Scientist: The target is the LexA repressor from Gammaproteobacteria.

Target sequence: MKALTARQQQVYDLVRDHISQTGMPPTRAEIASQLGFRSPNAAEEHLKALARKGVIEIVSGASRGIRFAT

Starting minibinder: NNLINEALSDLRDEVYDEFIDMVNQAISLKEIKKVFKALKKKNKGNKKVLKALKATEKVFKKLAKDPSLSLDTIKGILYKKMHYFLVKYVQ

All structures and binding changes here are computed predictions, not laboratory measurements.

The first round makes p.Asp13Gln, p.Asn24Phe, p.Ile27Tyr and p.His83Asp in the binder. The old residues touch, respectively, LexA's Lys53, its Phe37 to Ser39 loop, Arg38 and Arg52. Frankly, is this bad news for binding?

Colleague: Yes, predicted binding suffers badly, and the variant has no reliable placement. One possible cause is that bulky phenylalanine cannot replace binder Asn24's hydrogen bonds to the target loop's backbone.

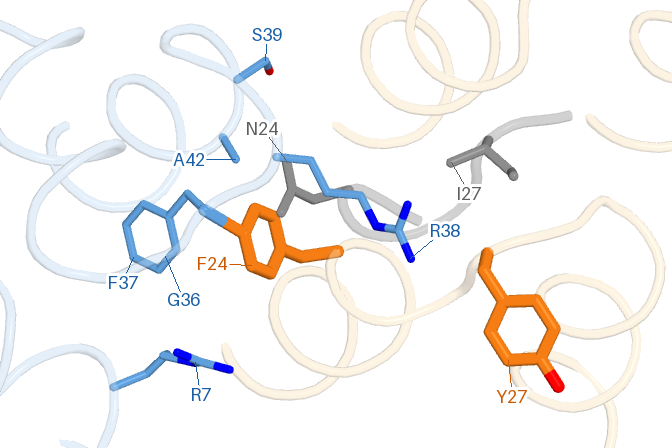
Binder mutations p.Asn24Phe and p.Ile27Tyr near target Phe37, Arg38 and Ser39, with old side chains gray, new ones orange and target residues blue. Dashes in these pictures mark polar contacts in a single prediction; the description keeps to bonds found in a majority of the models.

Scientist: On binder helix 1, Asp13 forms a salt bridge with target Lys53, while Asp21 pairs with target Arg7 and hydrogen-bonds to His46. Say whether p.Asp13Glu with p.Asp21Glu raises binding.

Colleague: It doesn't; it lowers predicted binding, leaving the contacts uncertain. Both charges are preserved, so glutamate's extra length may fit poorly at one or both sites.

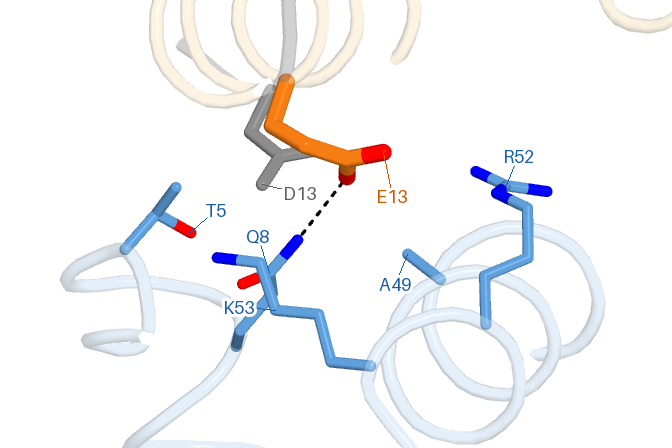
Binder mutation p.Asp13Glu beside target Gln8, Arg52 and Lys53.

Scientist: Binder Asp13 meets target Lys53, Asp17 hydrogen-bonds to target Thr5, Ile20 rests against target Ala42, Glu45 and His46, and Asp72 grazes target Ser39 and Asn41. Is a variant with p.Asp13Phe, p.Asp17Arg, p.Ile20Ser and p.Asp72Met predicted to bind more strongly?

Colleague: No, it appears to bind far more weakly, with no dependable arrangement. The new arginine may repel target Arg7, and serine offers little of isoleucine's packing surface.

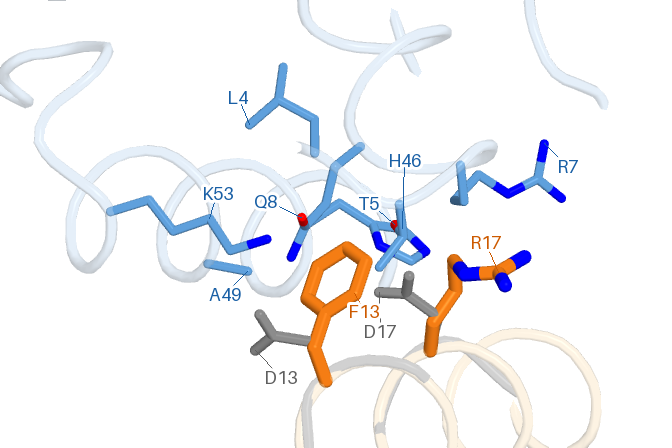
Binder mutations p.Asp17Arg and p.Asp13Phe, overlaid on the parent's pose, near target Thr5, Arg7 and Lys53.

Scientist: Explain whether p.Asp21Glu with p.Ile27Met gains or loses affinity against the parent. Binder Asp21 engages target Arg7 and His46, and Ile27, in a binder loop, leans on target Arg38.

Colleague: It loses much of its predicted affinity, and its contacts are unresolved. Both variants with binder Glu21 fall back, hinting that the shorter acid fits better, though neither isolates it.

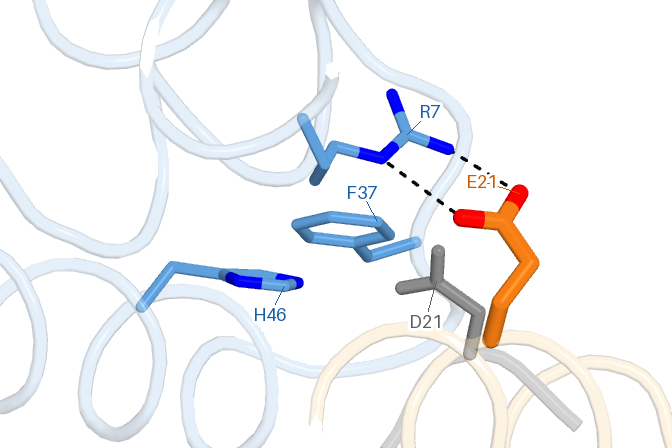
Binder mutation p.Asp21Glu with target Arg7, Phe37 and His46.

Scientist: Binder Asp17 hydrogen-bonds to target Thr5, and Asn24 to the backbone of target Arg38 and Ser39. With p.Asp17Ala and p.Asn24Thr, would the binder hold on more firmly?

Colleague: No, much less firmly in the prediction, which gives no clear docking. Alanine cannot make the side-chain hydrogen bond, and threonine may be too short to reach the loop.

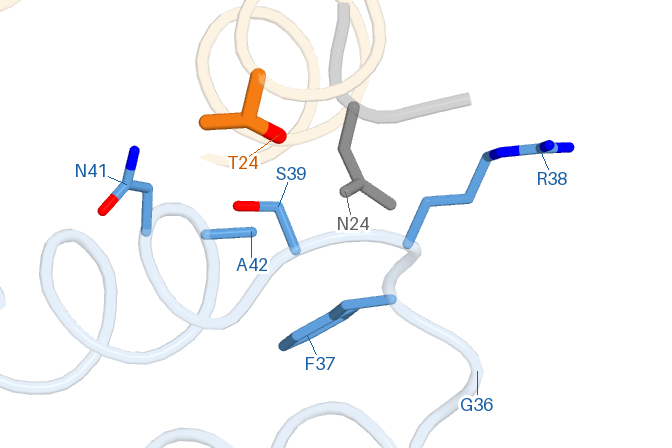
Binder mutation p.Asn24Thr near target Arg38, Ser39 and Ala42.

Scientist: This round puts p.Asp17Val and p.Asn24Tyr at those same sites, facing target Thr5 and the loop. Honestly, is that bad for binding?

Colleague: Yes, modelled binding drops sharply, and the new contacts can't be trusted. Valine removes an acid beside target Arg7, while tyrosine may crowd a spot suited to a small polar group.

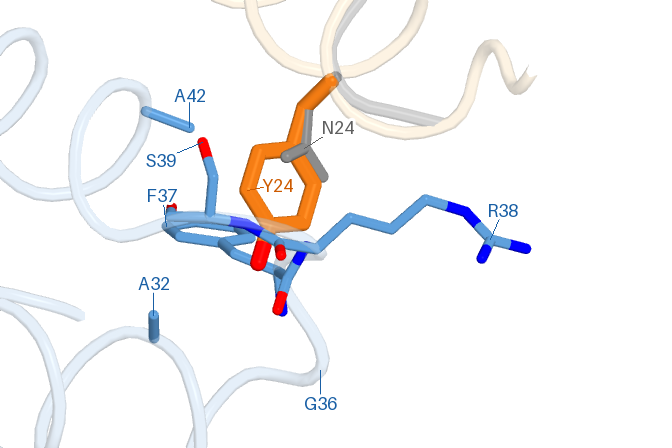
Binder mutation p.Asn24Tyr, overlaid on the parent's pose, near target Phe37, Arg38 and Ser39.

Scientist: Say whether p.Glu6Gln, p.Asp17Leu, p.Gln25Met and p.Asp72Ile raise binding. In the binder, Glu6 has no steady partner, Asp72 hardly reaches LexA, Asp17 meets target Thr5, Arg7 and His46, and Gln25 hydrogen-bonds to target Gly36 and Arg38.

Colleague: They don't; computed binding falls, without a settled pose. Hydrophobic side chains at binder positions 17 and 25 probably leave polar partners unsatisfied.

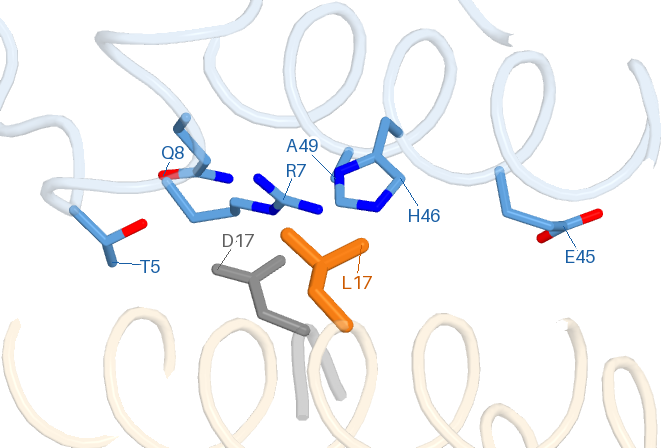
Binder mutation p.Asp17Leu among target Thr5, Arg7 and His46.

Scientist: Binder Glu14 lies against target Thr5, and Ile20 against target Ala42, Glu45 and His46. Is the variant with p.Glu14Gln and p.Ile20Lys predicted to bind more strongly?

Colleague: No, it appears far weaker, and its placement is doubtful. Lysine might seem a match for target Glu45, but burying its charge where isoleucine packs could cost more than that pairing returns.

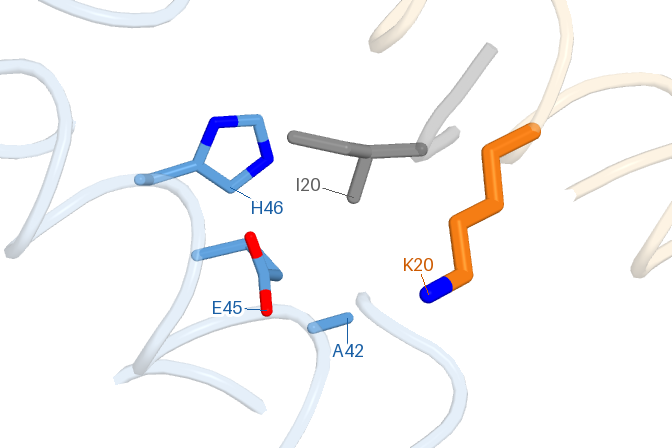
Binder mutation p.Ile20Lys facing target Ala42, Glu45 and His46.

Scientist: Binder Tyr16 hydrogen-bonds to target Glu45, and Asp72, on helix 4, skims target Ser39 and Asn41. Explain whether p.Tyr16Trp with p.Asp72Ser gains or loses affinity.

Colleague: It loses predicted affinity, with no trustworthy geometry. Tryptophan is larger and lacks tyrosine's hydroxyl, so it may miss target Glu45. The starting design remains the parent.

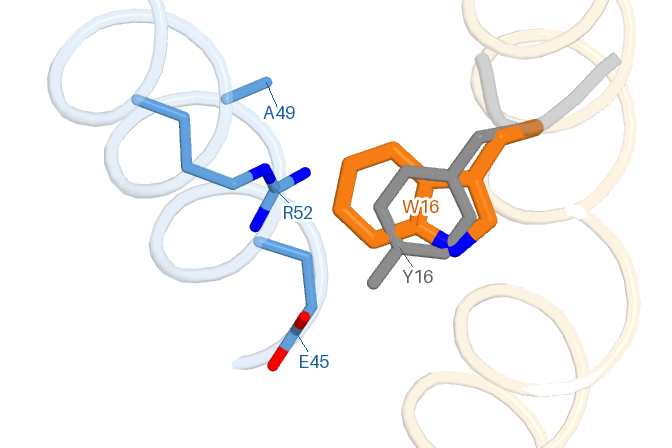
Binder mutation p.Tyr16Trp near target Glu45, Ala49 and Arg52.

Scientist: Binder Ser9 and Asp10 on helix 1 and Gly76 on helix 4 make no lasting contact, while Ile27 rests on target Arg38. Given p.Ser9Glu, p.Asp10Asn, p.Ile27Gly and p.Gly76Asn, would the binder hold on more firmly?

Colleague: Yes, far more firmly by prediction, and all four mutations enter the new parent. Binder Glu9 forms a salt bridge with target Lys2 and lies against Lys53. Binder Asn10 hydrogen-bonds to target Lys53, Asn76 to target Asn41, and Asp13 now to target Gln8. Meanwhile binder Gly27 only brushes target Arg38, and binder Gln25 loses its side-chain hydrogen bond to that arginine. The new polar contacts on both helices plausibly outweigh those losses, but no single mutation can take the credit.

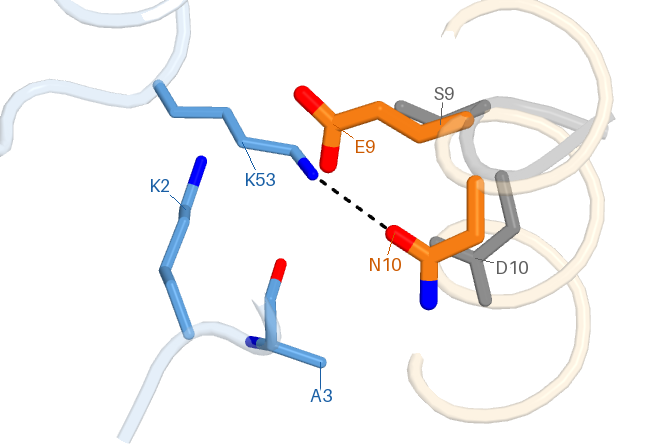
Binder mutations p.Ser9Glu and p.Asp10Asn with target Lys2, Ala3 and Lys53.

Scientist: In this parent, Glu14 leans on target Thr5, and His83, on helix 4, hydrogen-bonds to target Arg52. Plainly, are p.Glu14Gln and p.His83Tyr bad news?

Colleague: Yes, predicted binding suffers. Binder Tyr83 keeps the hydrogen bond and packing with target Arg52, but Gln14 scarcely reaches target Thr5. That looser contact, or the lost negative charge, may be responsible.

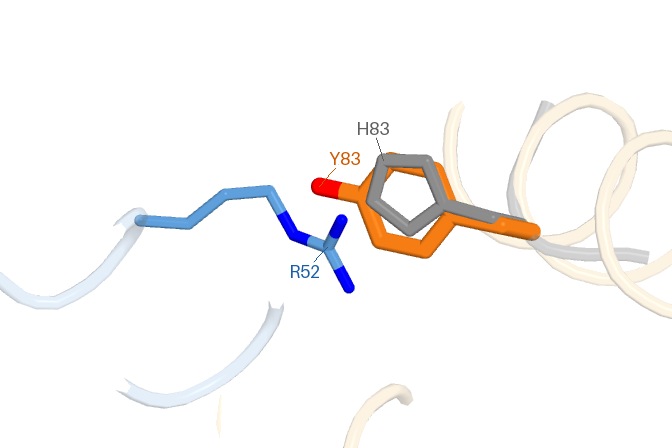
Binder mutation p.His83Tyr beside target Arg52.

Scientist: Binder Glu14 and Asp17 both touch target Thr5, with Asp17 also against target Arg7 and His46. Say whether p.Glu14His with p.Asp17Asn raises binding.

Colleague: It doesn't; it greatly lowers modelled binding and leaves the interface undefined. Asparagine nearly matches aspartate's shape, which suggests charge matters here, although the histidine could also be at fault.

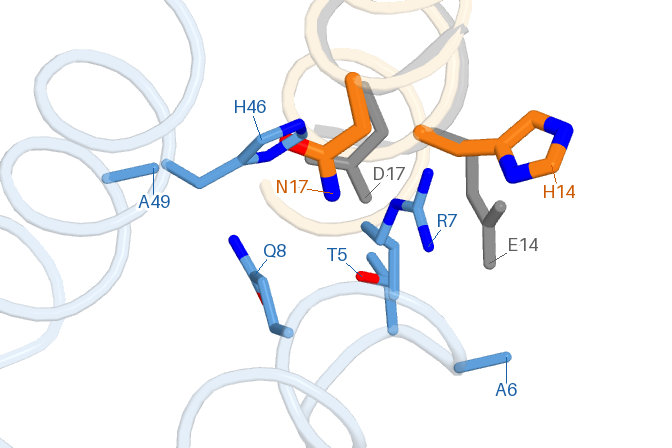
Binder mutations p.Asp17Asn and p.Glu14His, overlaid on the parent's pose, near target Thr5, Arg7 and His46.

Scientist: Binder Asn24 nestles against target Phe37, Arg38 and Ala42 and bonds to the loop's backbone, while His83 meets target Arg52. Is the variant with p.Asn24Asp and p.His83Tyr predicted to bind more strongly?

Colleague: Yes, it appears to bind much more strongly, and becomes the parent. Both new residues keep the old contacts, so those alone don't explain the gain. Aspartate may accept stronger hydrogen bonds from the backbone of target Arg38 and Ser39 while complementing the arginine's charge. Binder Tyr83 also occurs in an earlier losing pair, which points toward Asp24 without proving it.

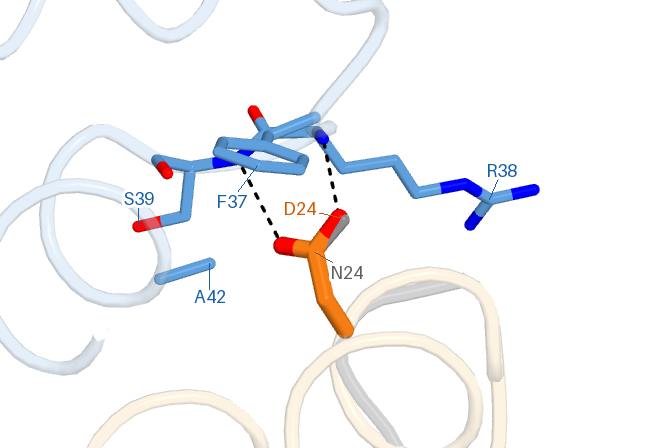
Binder mutation p.Asn24Asp against target Phe37, Arg38, Ser39 and Ala42.

Scientist: Explain whether p.Glu6His, p.Glu14Ile, p.Gln25Arg and p.Tyr83Lys gain or lose affinity. The parent's Glu6 has no regular partner, Glu14 touches target Thr5, Gln25 bonds to target Gly36 and Arg38, and Tyr83 to target Arg52.

Colleague: They lose predicted affinity. Binder His6 stays unengaged, Ile14 only grazes target Thr5, and Arg25 keeps its backbone bond to target Arg38 but loses Gly36. Binder Lys83 trades a hydrogen bond for likely repulsion from target Arg52, and binder Asp13 loses its bond to target Gln8. Added positive charge probably suits this basic surface poorly.

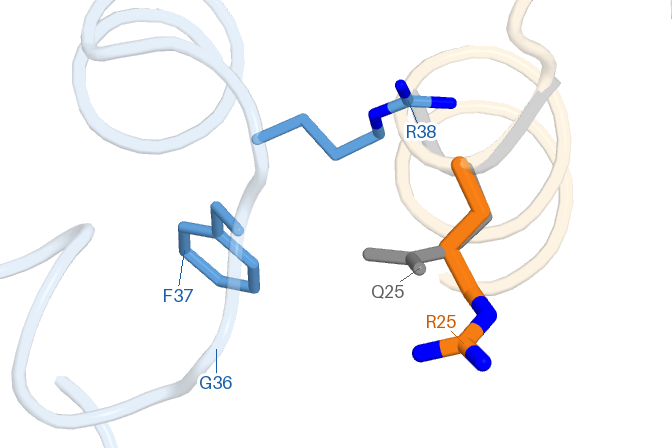
Binder mutation p.Gln25Arg near target Gly36, Phe37 and Arg38.

Scientist: Binder Asp13 holds target Gln8 and Lys53, and Asp17 holds target Thr5. With p.Asp13Leu and p.Asp17Ala, would the grip be firmer?

Colleague: No, it is expected to be far weaker, and no convincing pose emerges. Neither new side chain can form a hydrogen bond or salt bridge, which likely unmoors helix 1.

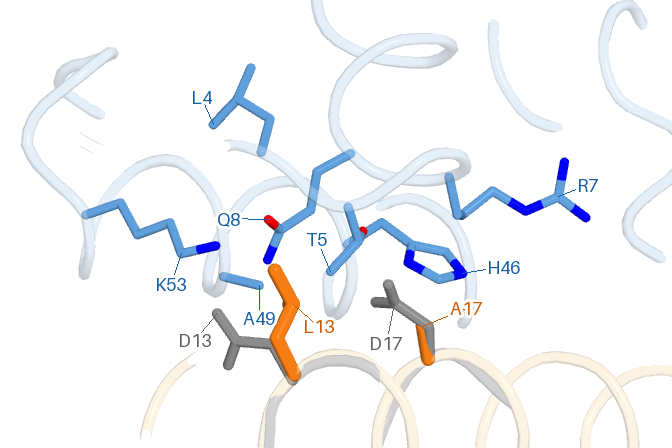
Binder mutations p.Asp13Leu and p.Asp17Ala, overlaid on the parent's pose, near target Thr5, Gln8 and Lys53.

Scientist: Binder Glu9 pairs with target Lys2, Asp13 with target Lys53, and Gln25 with target Gly36 and Arg38, while Lys80 just brushes target Lys48. Candidly, do p.Glu9Gly, p.Asp13Leu, p.Gln25Thr and p.Lys80Tyr spell trouble?

Colleague: Yes, computed binding suffers heavily, and the docking is unreliable. Removing the acids behind both salt bridges is a plausible cause, and glycine may also loosen the helix.

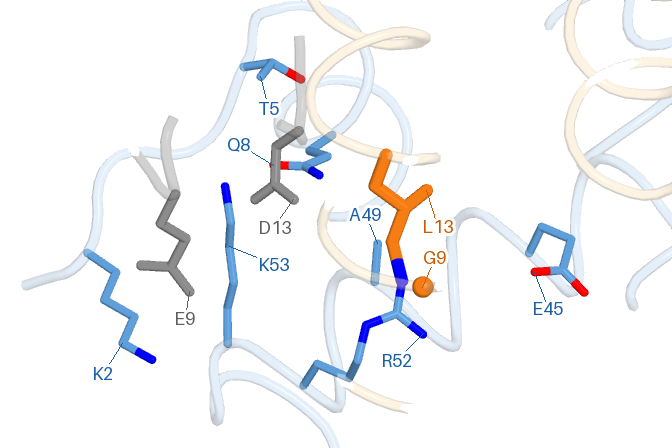
Binder mutations p.Asp13Leu and p.Glu9Gly with target Lys2, Gln8 and Lys53.

Scientist: Say whether p.Glu9Leu, p.Asp17Arg, p.Ile20Gln and p.Asn76Ala raise binding. The old binder residues contact, respectively, target Lys2, Thr5, the helix around Glu45, and Asn41.

Colleague: They don't; predicted binding falls steeply, with no credible placement. Polar anchors on both helices are removed, and the arginine may again repel target Arg7. The parent stands.

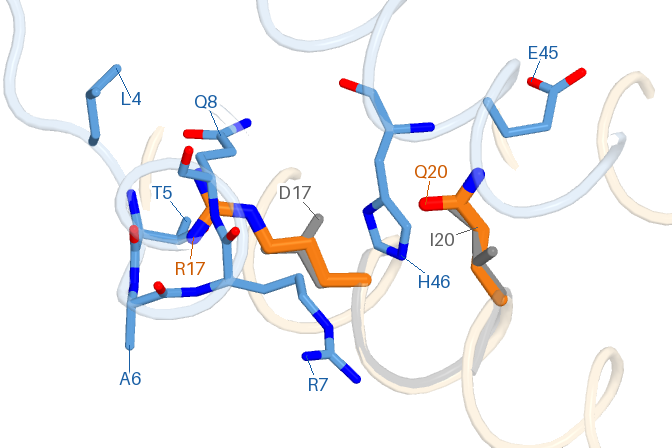
Binder mutations p.Asp17Arg and p.Ile20Gln, overlaid on the parent's pose, near target Arg7, Glu45 and His46.

Scientist: Which design is best overall?

Colleague: The one carrying p.Ser9Glu, p.Asp10Asn, p.Asn24Asp, p.Ile27Gly, p.Gly76Asn and p.His83Tyr. It is predicted to bind far better than the start, with a confidently modelled interface.

Its sequence: NNLINEALENLRDEVYDEFIDMVDQAGSLKEIKKVFKALKKKNKGNKKVLKALKATEKVFKKLAKDPSLSLDTIKNILYKKMYYFLVKYVQ

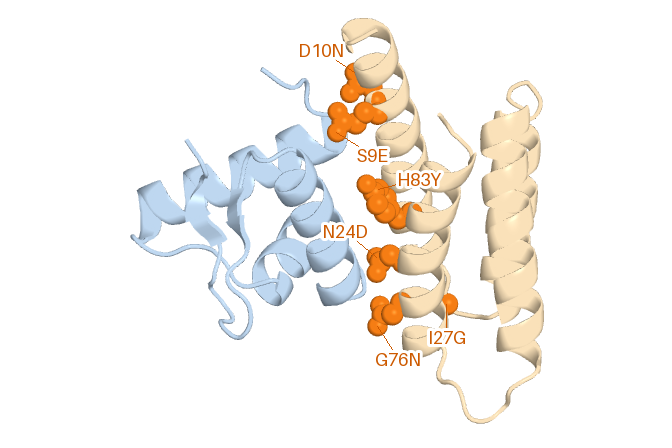
The whole final complex, with the target pale blue, the binder pale orange and side chains that differ from the start as orange spheres.

Scientist: So what does this target want from a binder?

Colleague: The predictions favor an acidic face on helix 1: Glu9 for target Lys2, Asp13 for target Gln8 and Lys53, Glu14 and Asp17 for target Thr5, Asp21 for target Arg7 and His46, and compact Asp24 for the backbone of target Arg38 and Ser39. Between these, hydrophobic binder Ile20 covers target Ala42, Glu45 and His46.

They also favor neutral hydrogen-bonding groups around that face: binder Tyr16 for target Glu45, Gln25 for target Gly36, and, on helix 4, Asn76 for target Asn41 and Tyr83 for target Arg52, with binder Tyr79 resting on target Glu45.

They disfavor positive charges near LexA's arginines, hydrophobic replacements for the interface acids, longer acids at binder positions 13 and 21, polar residues at 20 and aromatic rings at 24. Because every round combines mutations, each single-position preference remains an inference.